# Reading the interface between a minibinder and UreE

The target is the urease accessory protein UreE from Paenarthrobacter aurescens.

Target sequence: MIIEKILGNLHQQPDAYASHHKEKVVLPSTLLVKRIQRVTTDHGKELGIRLPAGTGDLRDGDILAIDQHNIIVVSVLPTDVLVIKARTIHEMGVVAHSLGNRHLQAQFFDGSSEYGAEVMVCQYDHTVEDYLKSVGVPYDRQERVMPVPFRHAEHSH

Starting binder sequence: GRRIFLNQSDEPDEEGYYPVYFFYDPKASEEDARLFRRVAREVIREVESDEELKKNIKVRYLKYPKREALVLFAKDRELQERFFEKISELLR

Co-folded model of the target and the binder:
């Protein structure tokens, strides 16, 4: 099976395929920029991706194939993250400023998200964890699929 | 093993290498993780025991809290495809 275009994105159509089984193509973030690749699904199916030049990066939830009862979708590997659960606006302000001064990439979510709370999420780094411990701000270490992947997640520079 | 994955890019990376990604994800059972490690050890041993393979394949092993990955950076497409097929056979 050869995939030559993206048919849509499940996150933009959350109910459209509610009765379909979701077969996953699991990708590390470094493969999201690749237009021509050979992949396996969680059903053990091998398929080729051959996207035209000028196609944007692959994203979590991208639909690759649609059948009567099944869709094949991209599932991006989770990123190892710190979920920072500051208790007050003052705590969040101090933490966000301090970590922002390190040029840390971060994403912010509210209570309507899967986190169910106001959080700041950044890539795991032991020095960031040490900082959070030193200032006493609550946090949790998790593996999470980010809406926009941190582009350095799989790459040690 | 249902949560063990094998992927490759037909396009070279910025250094001109062709990667093969072999990994399990956080939903993997302990049995899947053990199968992954057994296959990964065999592949690493083969590359490291042959001087020509060592010159032409970079091996990188990545450990995360709930998953592990073996990435092979092959100097050419022939080596890339050889090791993709080898891992696929070992998983059967």
């Amino acid at each position: 099976m050869i995939i030559e275009k993206i048919l849509g994105n499940l996150h933009q159509q959350p109910d459209a395929y509610a009765s379909h089984h979701k077969e996953k193509v699991v990708l590390p973030s470094t493969l999201l920029v690749k237009r021509i690749q050979r992949v396996t699904t969680d059903h053990g199916k091998e398929l080729g991706i051959r996207l035209p030049a000028g196609t944007g990066d692959l994203r979590d939830g991208d639909i690759l194939a649609i059948d009567q009862h099944n869709i094949i979708v991209v599932s991006v590997l989770p990123t190892d993250v710190l979920v920072i659960k500051a208790r007050t606006i003052h705590e969040m302000g101090v933490v966000a400023h301090s970590l922002g001064n390190r040029h840390l990439q971060a994403q912010f979510f509210d209570g309507s998200s899967e986190y169910g709370a106001e959080v700041m999420v950044c890539q795991y780094d032991h020095t960031v964890e040490d900082y959070l411990k030193s200032v006493g701000v609550p946090y949790d270490r998790q593996e999470r699929v980010m809406p926009v992947p941190f582009r350095h997640a799989e790459h040690s520079h | 093993g249902r949560r063990i994955f094998l992927n490759q890019s037909d396009e070279p990376d910025e250094e001109g290498y062709y990667p093969v990604y072999f990994f399990y994800d956080p939903k993997a059972s302990e049995e899947d993780a053990r199968l992954f490690r057994r296959v990964a050890r065999e592949v690493i041993r083969e590359v490291e025991s042959d001087e020509e393979l060592k010159k032409n394949i970079k091996v990188r092993y990545l450990k995360y809290p709930k998953r592990e990955a073996l990435v092979l950076f092959a100097k050419d497409r022939e080596l890339q495809e050889r090791f993709f097929e080898k891992i696929s056979e070992l998983l059967r």

All structures and outcomes here are computed predictions, with no experimental measurements behind them.

## The binder's first strand and the loop after it

The first mutant combines E11S and P65T. In the starting design, our first parent, loop residue E11 forms a salt bridge with target R35, hydrogen bonds to its backbone and rests against target I36. Binder P65, in another loop, only grazes target D80, R141 and E143.

Once both substitutions are introduced, predicted binding weakens, and the parent stays. The mutant cannot be placed reliably on the target. Losing the salt bridge is a plausible cause, but the two effects cannot be separated.

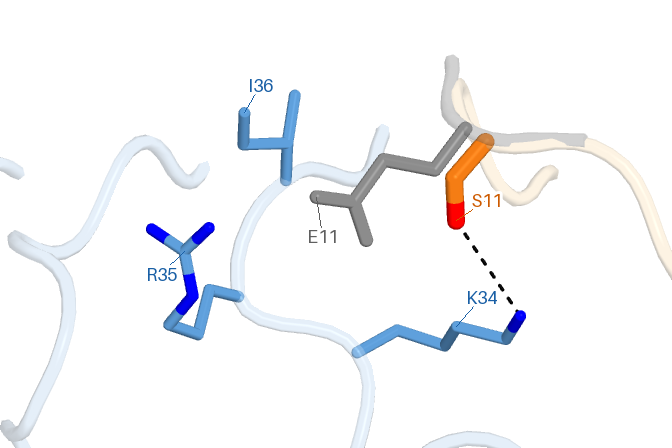
E11S near target K34, R35 and I36, with the old side chain in gray, the new one in orange and target residues in blue. In every panel, a dashed line is a polar contact in that particular model; the description keeps to bonds found in a majority of the models.

S9W enlarges a first-strand serine that lies against target K34. In this model, it appears to leave the binder slightly worse at binding, so serine stays. Tryptophan reaches target L31 as well, but binder N7, E11 and R67 lose hydrogen bonds to the target backbone. Despite gains elsewhere, the bulky ring may unsettle the fit.

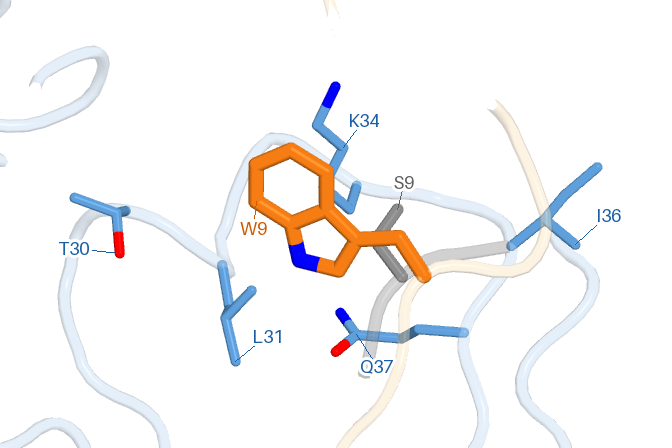
S9W beside target L31, K34 and Q37.

On the same strand, N7 touches target L31 and V39 and hydrogen bonds to the backbone of target T40. The prediction for N7L: a worse binder, which is set aside. Leucine keeps the nonpolar contacts, but its side chain cannot hydrogen bond. Binder E11 also loses its salt bridge, so the cost may extend beyond position 7.

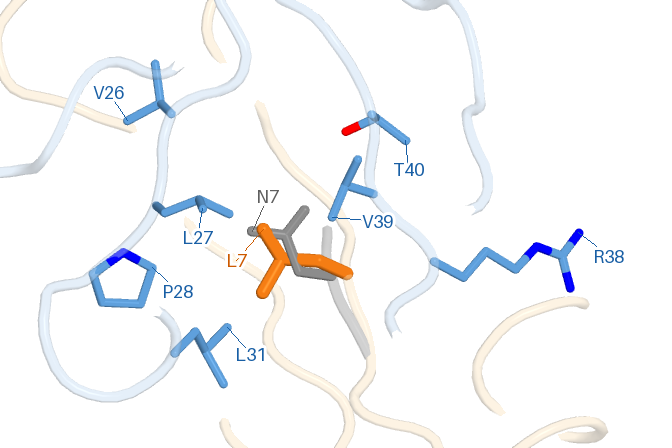
N7L among target V26, L31, V39 and T40.

## The helix facing target R38 and E46

F84W alters a residue of the binder's third helix that leans on target R38 and E46. With this substitution, the binder is expected to bind more readily, and the mutant becomes the parent. Tryptophan keeps both partners and adds target T40, while binder E81 gains a salt bridge to target R38. The broader ring probably covers more of the exposed face of these target strands.

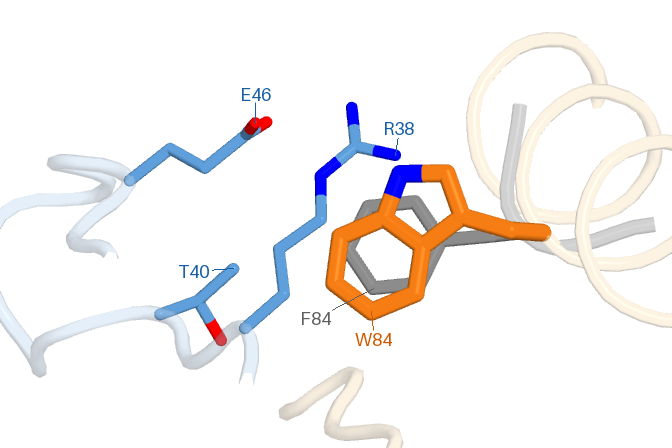
F84W against target R38, T40 and E46.

W84Y exchanges that tryptophan, spanning target R38, T40 and E46, for tyrosine. The computed verdict is a loss, and W84 remains. Tyrosine hydrogen bonds to target E46 but, like phenylalanine, misses T40. This suggests that coverage matters more here than an added polar bond.

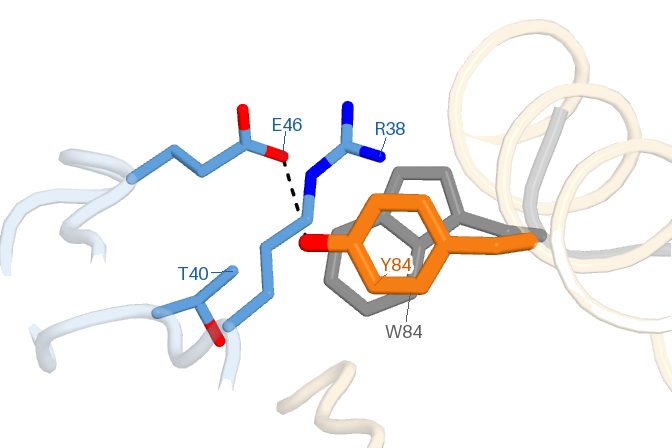
W84Y with target R38, T40 and E46.

## Along the target's K34 to T40 segment

E11K reverses the charge of the binder glutamate that touches target K34 and I36 and engages both the charge and backbone of target R35. Once lysine is introduced, modelled binding becomes weaker, and the parent is kept. K11 sits near the positive R35, and binder D10 loses its backbone pairing with target I36. Repulsion probably pushes the loop out of place.

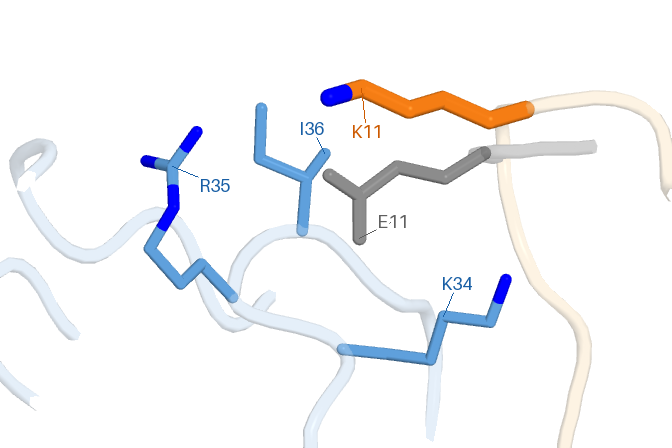
E11K facing target K34, R35 and I36.

N7L is now made in the W84 parent, where the asparagine touches target L31 and V39 and bonds to the backbone at target V26 and T40. In this model, it appears to leave binding no better or worse, and N7 stays. Leucine adds contacts with target L27 and P28, which may offset the missing hydrogen bonds. Those contacts were absent in the earlier attempt: a substitution can fare differently in a different parent.

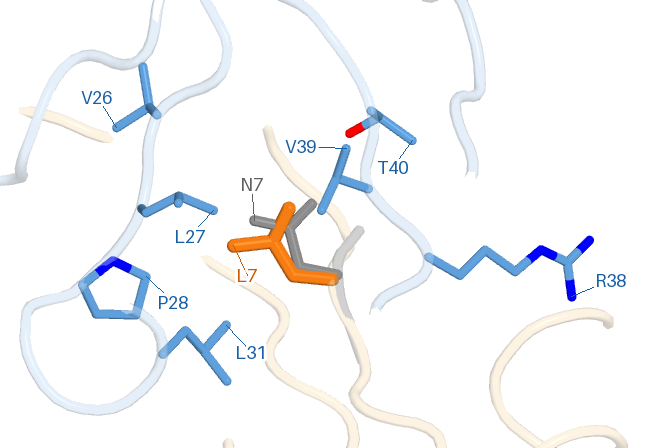
N7L near target L27, P28, L31 and V39.

The next mutant pairs S9N, at the serine beside target K34, with W84Y, at the ring covering target R38, T40 and E46. The prediction for the pair: a far worse binder, which is dropped. No dependable bound arrangement emerges. W84Y alone does less harm, so S9N probably adds to the damage, though there are no contacts to show how.

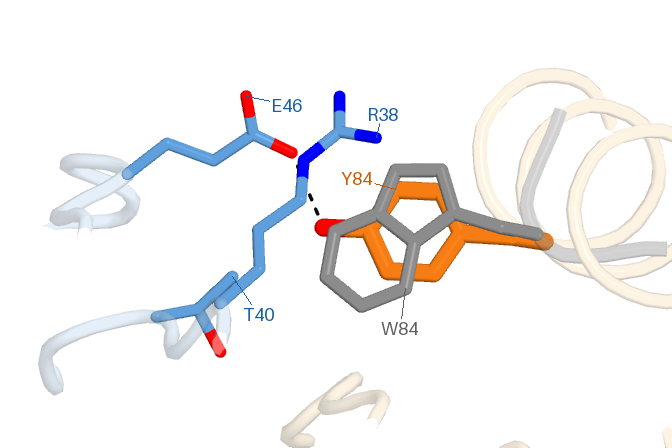
The W84Y site of the double mutant, with target R38, T40 and E46.

S9I puts a branched hydrocarbon in place of the serine touching target K34. The binder is now predicted to bind slightly more readily, making this mutant the parent. Isoleucine contacts target L31 and Q37 as well as K34. It suits a strand and may fill this space more comfortably than tryptophan. Binder N7 and E11 lose hydrogen bonds to the target backbone, perhaps limiting the gain.

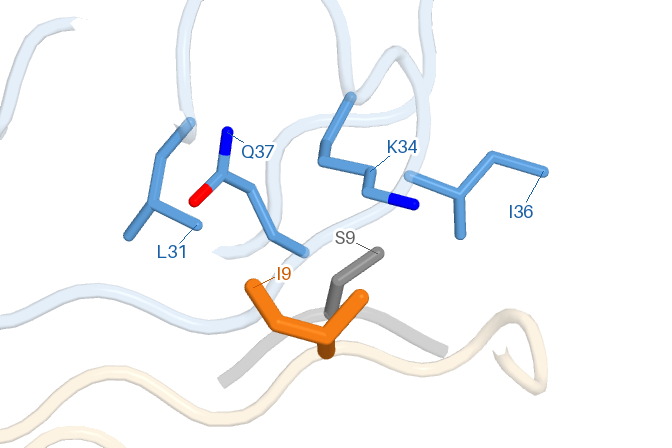
S9I among target L31, K34, I36 and Q37.

Q8M changes the neighboring strand residue, which lies against target R38 and pairs with it backbone to backbone. The computed verdict is neutral, so Q8 stays. Methionine preserves both interactions, and new contacts from binder R2 to target D42 and H43 bring no evident benefit. A backbone hydrogen bond needs no particular side chain, which likely explains the tolerance.

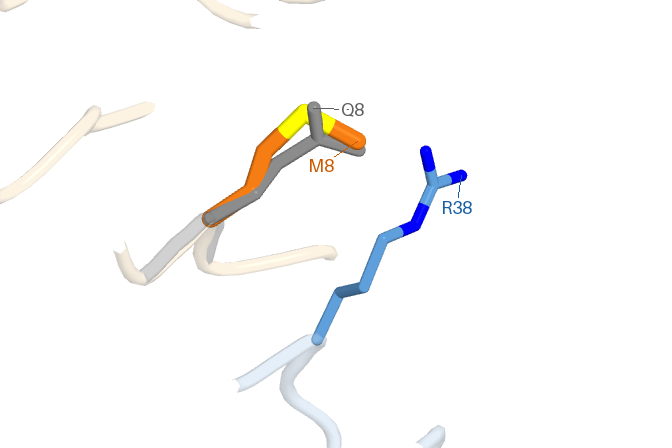
Q8M alongside target R38.

I9S and D10E come together. Binder I9 touches target L31, K34 and Q37, while loop residue D10 rests on target I36 and pairs with its backbone. Once both are introduced, predicted binding becomes slightly tighter, and this mutant takes over as parent.

The restored serine touches only target K34, and binder N7 regains its bonds to the target backbone. E10 keeps the hold on target I36 and adds a salt bridge to target R50. Glutamate's extra methylene may ease that reach, but neither substitution is tested alone in this parent, so the gain belongs to the pair.

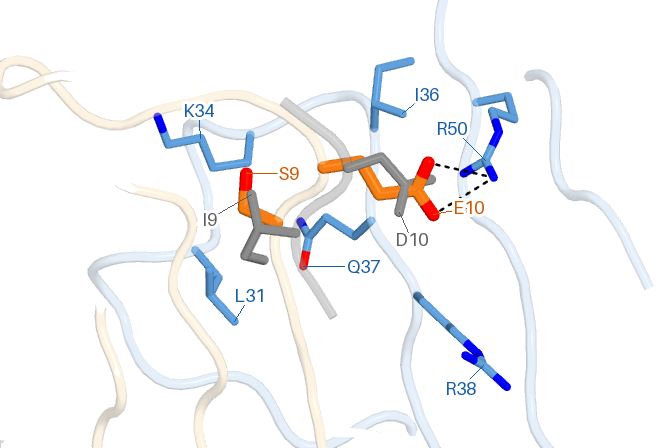
I9S and D10E with target L31, K34, I36, Q37 and R50.

E11Q removes the charge at binder position 11. In this parent the glutamate touches target K34 and I36 and bonds to the backbone of target R35 and I36, without a salt bridge. In the model, binding appears no better or worse, and E11 is retained. Glutamine keeps those hydrogen bonds and the I36 contact. Set beside E11K, this suggests that hydrogen bonding and avoiding positive charge matter more than carrying a negative one.

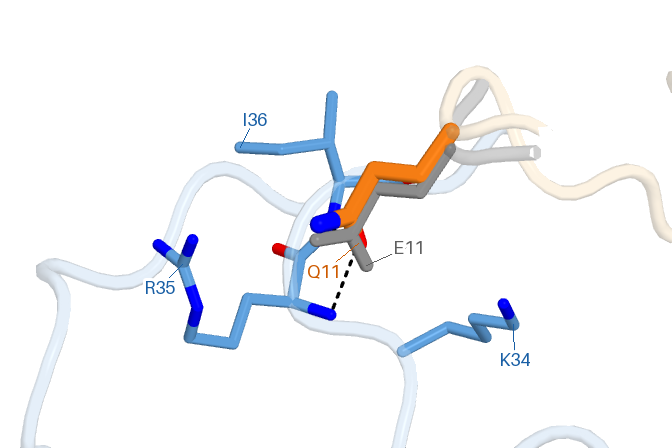
E11Q next to target K34, R35 and I36.

## The fourth strand and target L77

R67Y replaces an arginine in the binder's fourth strand that lies on target L77 and hydrogen bonds to the backbone of target P78. The prediction: a slightly better binder, and the new parent. Tyrosine makes the same contacts, so these alone do not explain the gain. A rigid ring may simply suit a leucine surface better than a flexible, charged chain does.

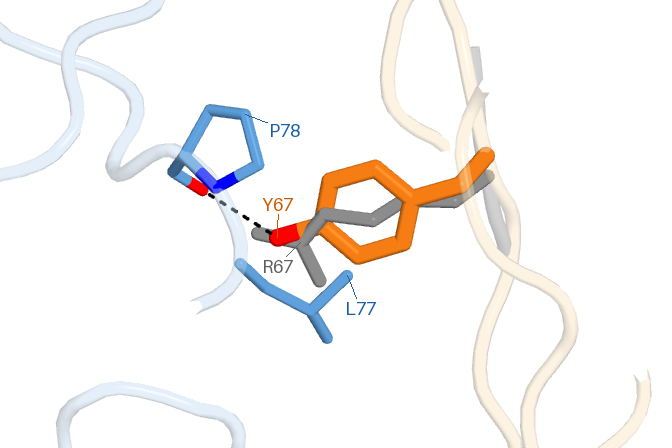
R67Y beside target L77 and P78.

## Helix and strand around target R38

W84Y returns in a parent whose tryptophan covers target R38, V39, T40 and E46. With tyrosine there, the binder is expected to bind less readily, so W84 is kept. The hydrogen bond to target E46 reappears, while contact with V39 and T40 is lost. A matching outcome in two parents strengthens the case that the larger ring matters.

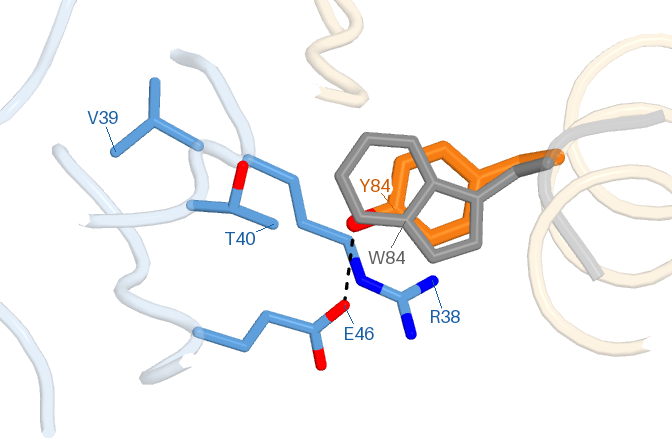
W84Y against target R38, V39, T40 and E46.

Q8L revisits the binder glutamine that pairs with and rests against target R38. The modelled verdict is neutral, and the parent stands. Like methionine, leucine preserves both interactions, again suggesting that the glutamine's amide contributes little.

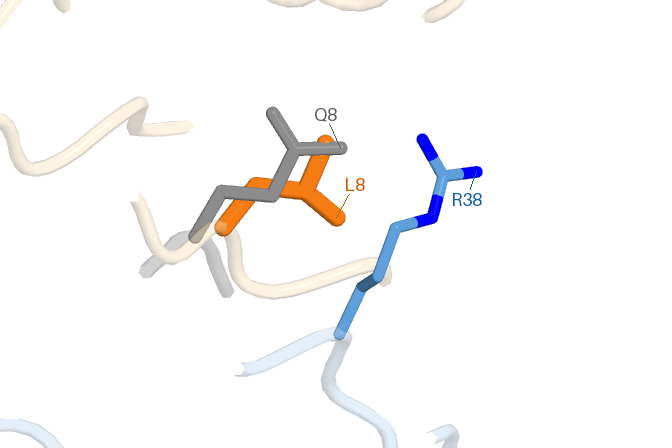
Q8L next to target R38.

## The binder's N-terminus and the loop near target E143

G1H and P65R alter the binder's first residue, which just brushes target D42, and a loop proline now resting on target E143. Once they are introduced, predicted binding is neither tighter nor weaker, and neither is adopted. H1 pairs with the backbone of target D42, while R65 lies against the similarly charged target R141. A favorable bond and a repulsion may cancel, or both may matter little.

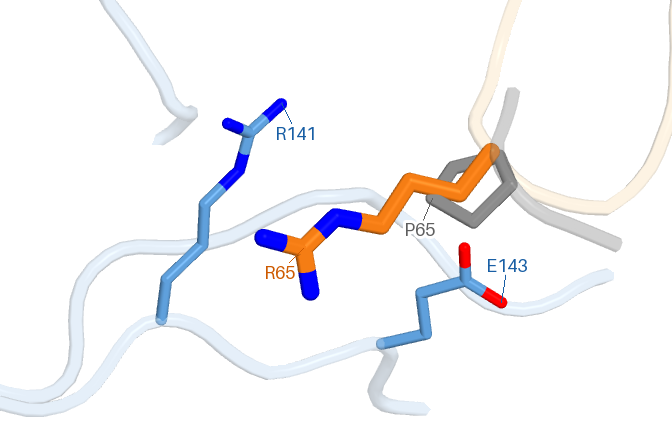
P65R near target R141 and E143.

P65N changes only the proline against target E143. In this model, it appears to leave binding much as it was, and P65 stays. The asparagine's backbone hydrogen bonds to target E143, so one modest contact seems to substitute for another.

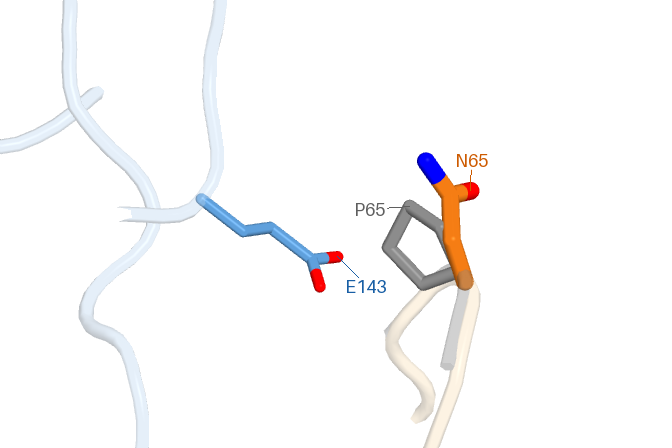
P65N beside target E143.

## The interface as a whole

The best design is the parent established by R67Y. It carries D10E, R67Y and F84W, with position 9 back at serine. It is predicted to bind far better than the start, although confidence in its modelled interface is only moderate.

Final binder sequence: GRRIFLNQSEEPDEEGYYPVYFFYDPKASEEDARLFRRVAREVIREVESDEELKKNIKVRYLKYPKYEALVLFAKDRELQERFWEKISELLR

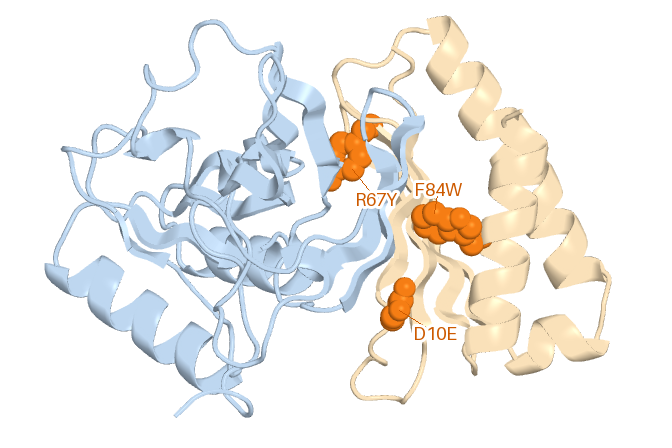
The final complex, with the target in pale blue, the binder in pale orange and side chains that differ from the start as orange spheres.

The predictions favor a binder whose first strand and following loop pair with the target's backbone, joining binder L6, Q8 and E10 to target T40, R38 and I36. Position 8 accepts glutamine, methionine or leucine, while asparagine is the safer choice at 7. Position 9 suits serine or isoleucine, with serine favored in combination with a glutamate at 10 that reaches target R50. Position 11 does well with glutamate or glutamine bonding to the target backbone.

Around that strand, the predictions favor aromatic rings: tryptophan at 84 across target R38, T40 and E46, and, more mildly, tyrosine at 67 on target L77. Binder F5, Y21 and F23 cover the patch around target V26 and P28, and binder E81 and E85 pair with target R38, though none of these is tested by substitution. The changes to avoid are a smaller ring at 84, a positive charge at 11 and, less strongly, tryptophan at 9, along with the pairs S9N with W84Y and E11S with P65T.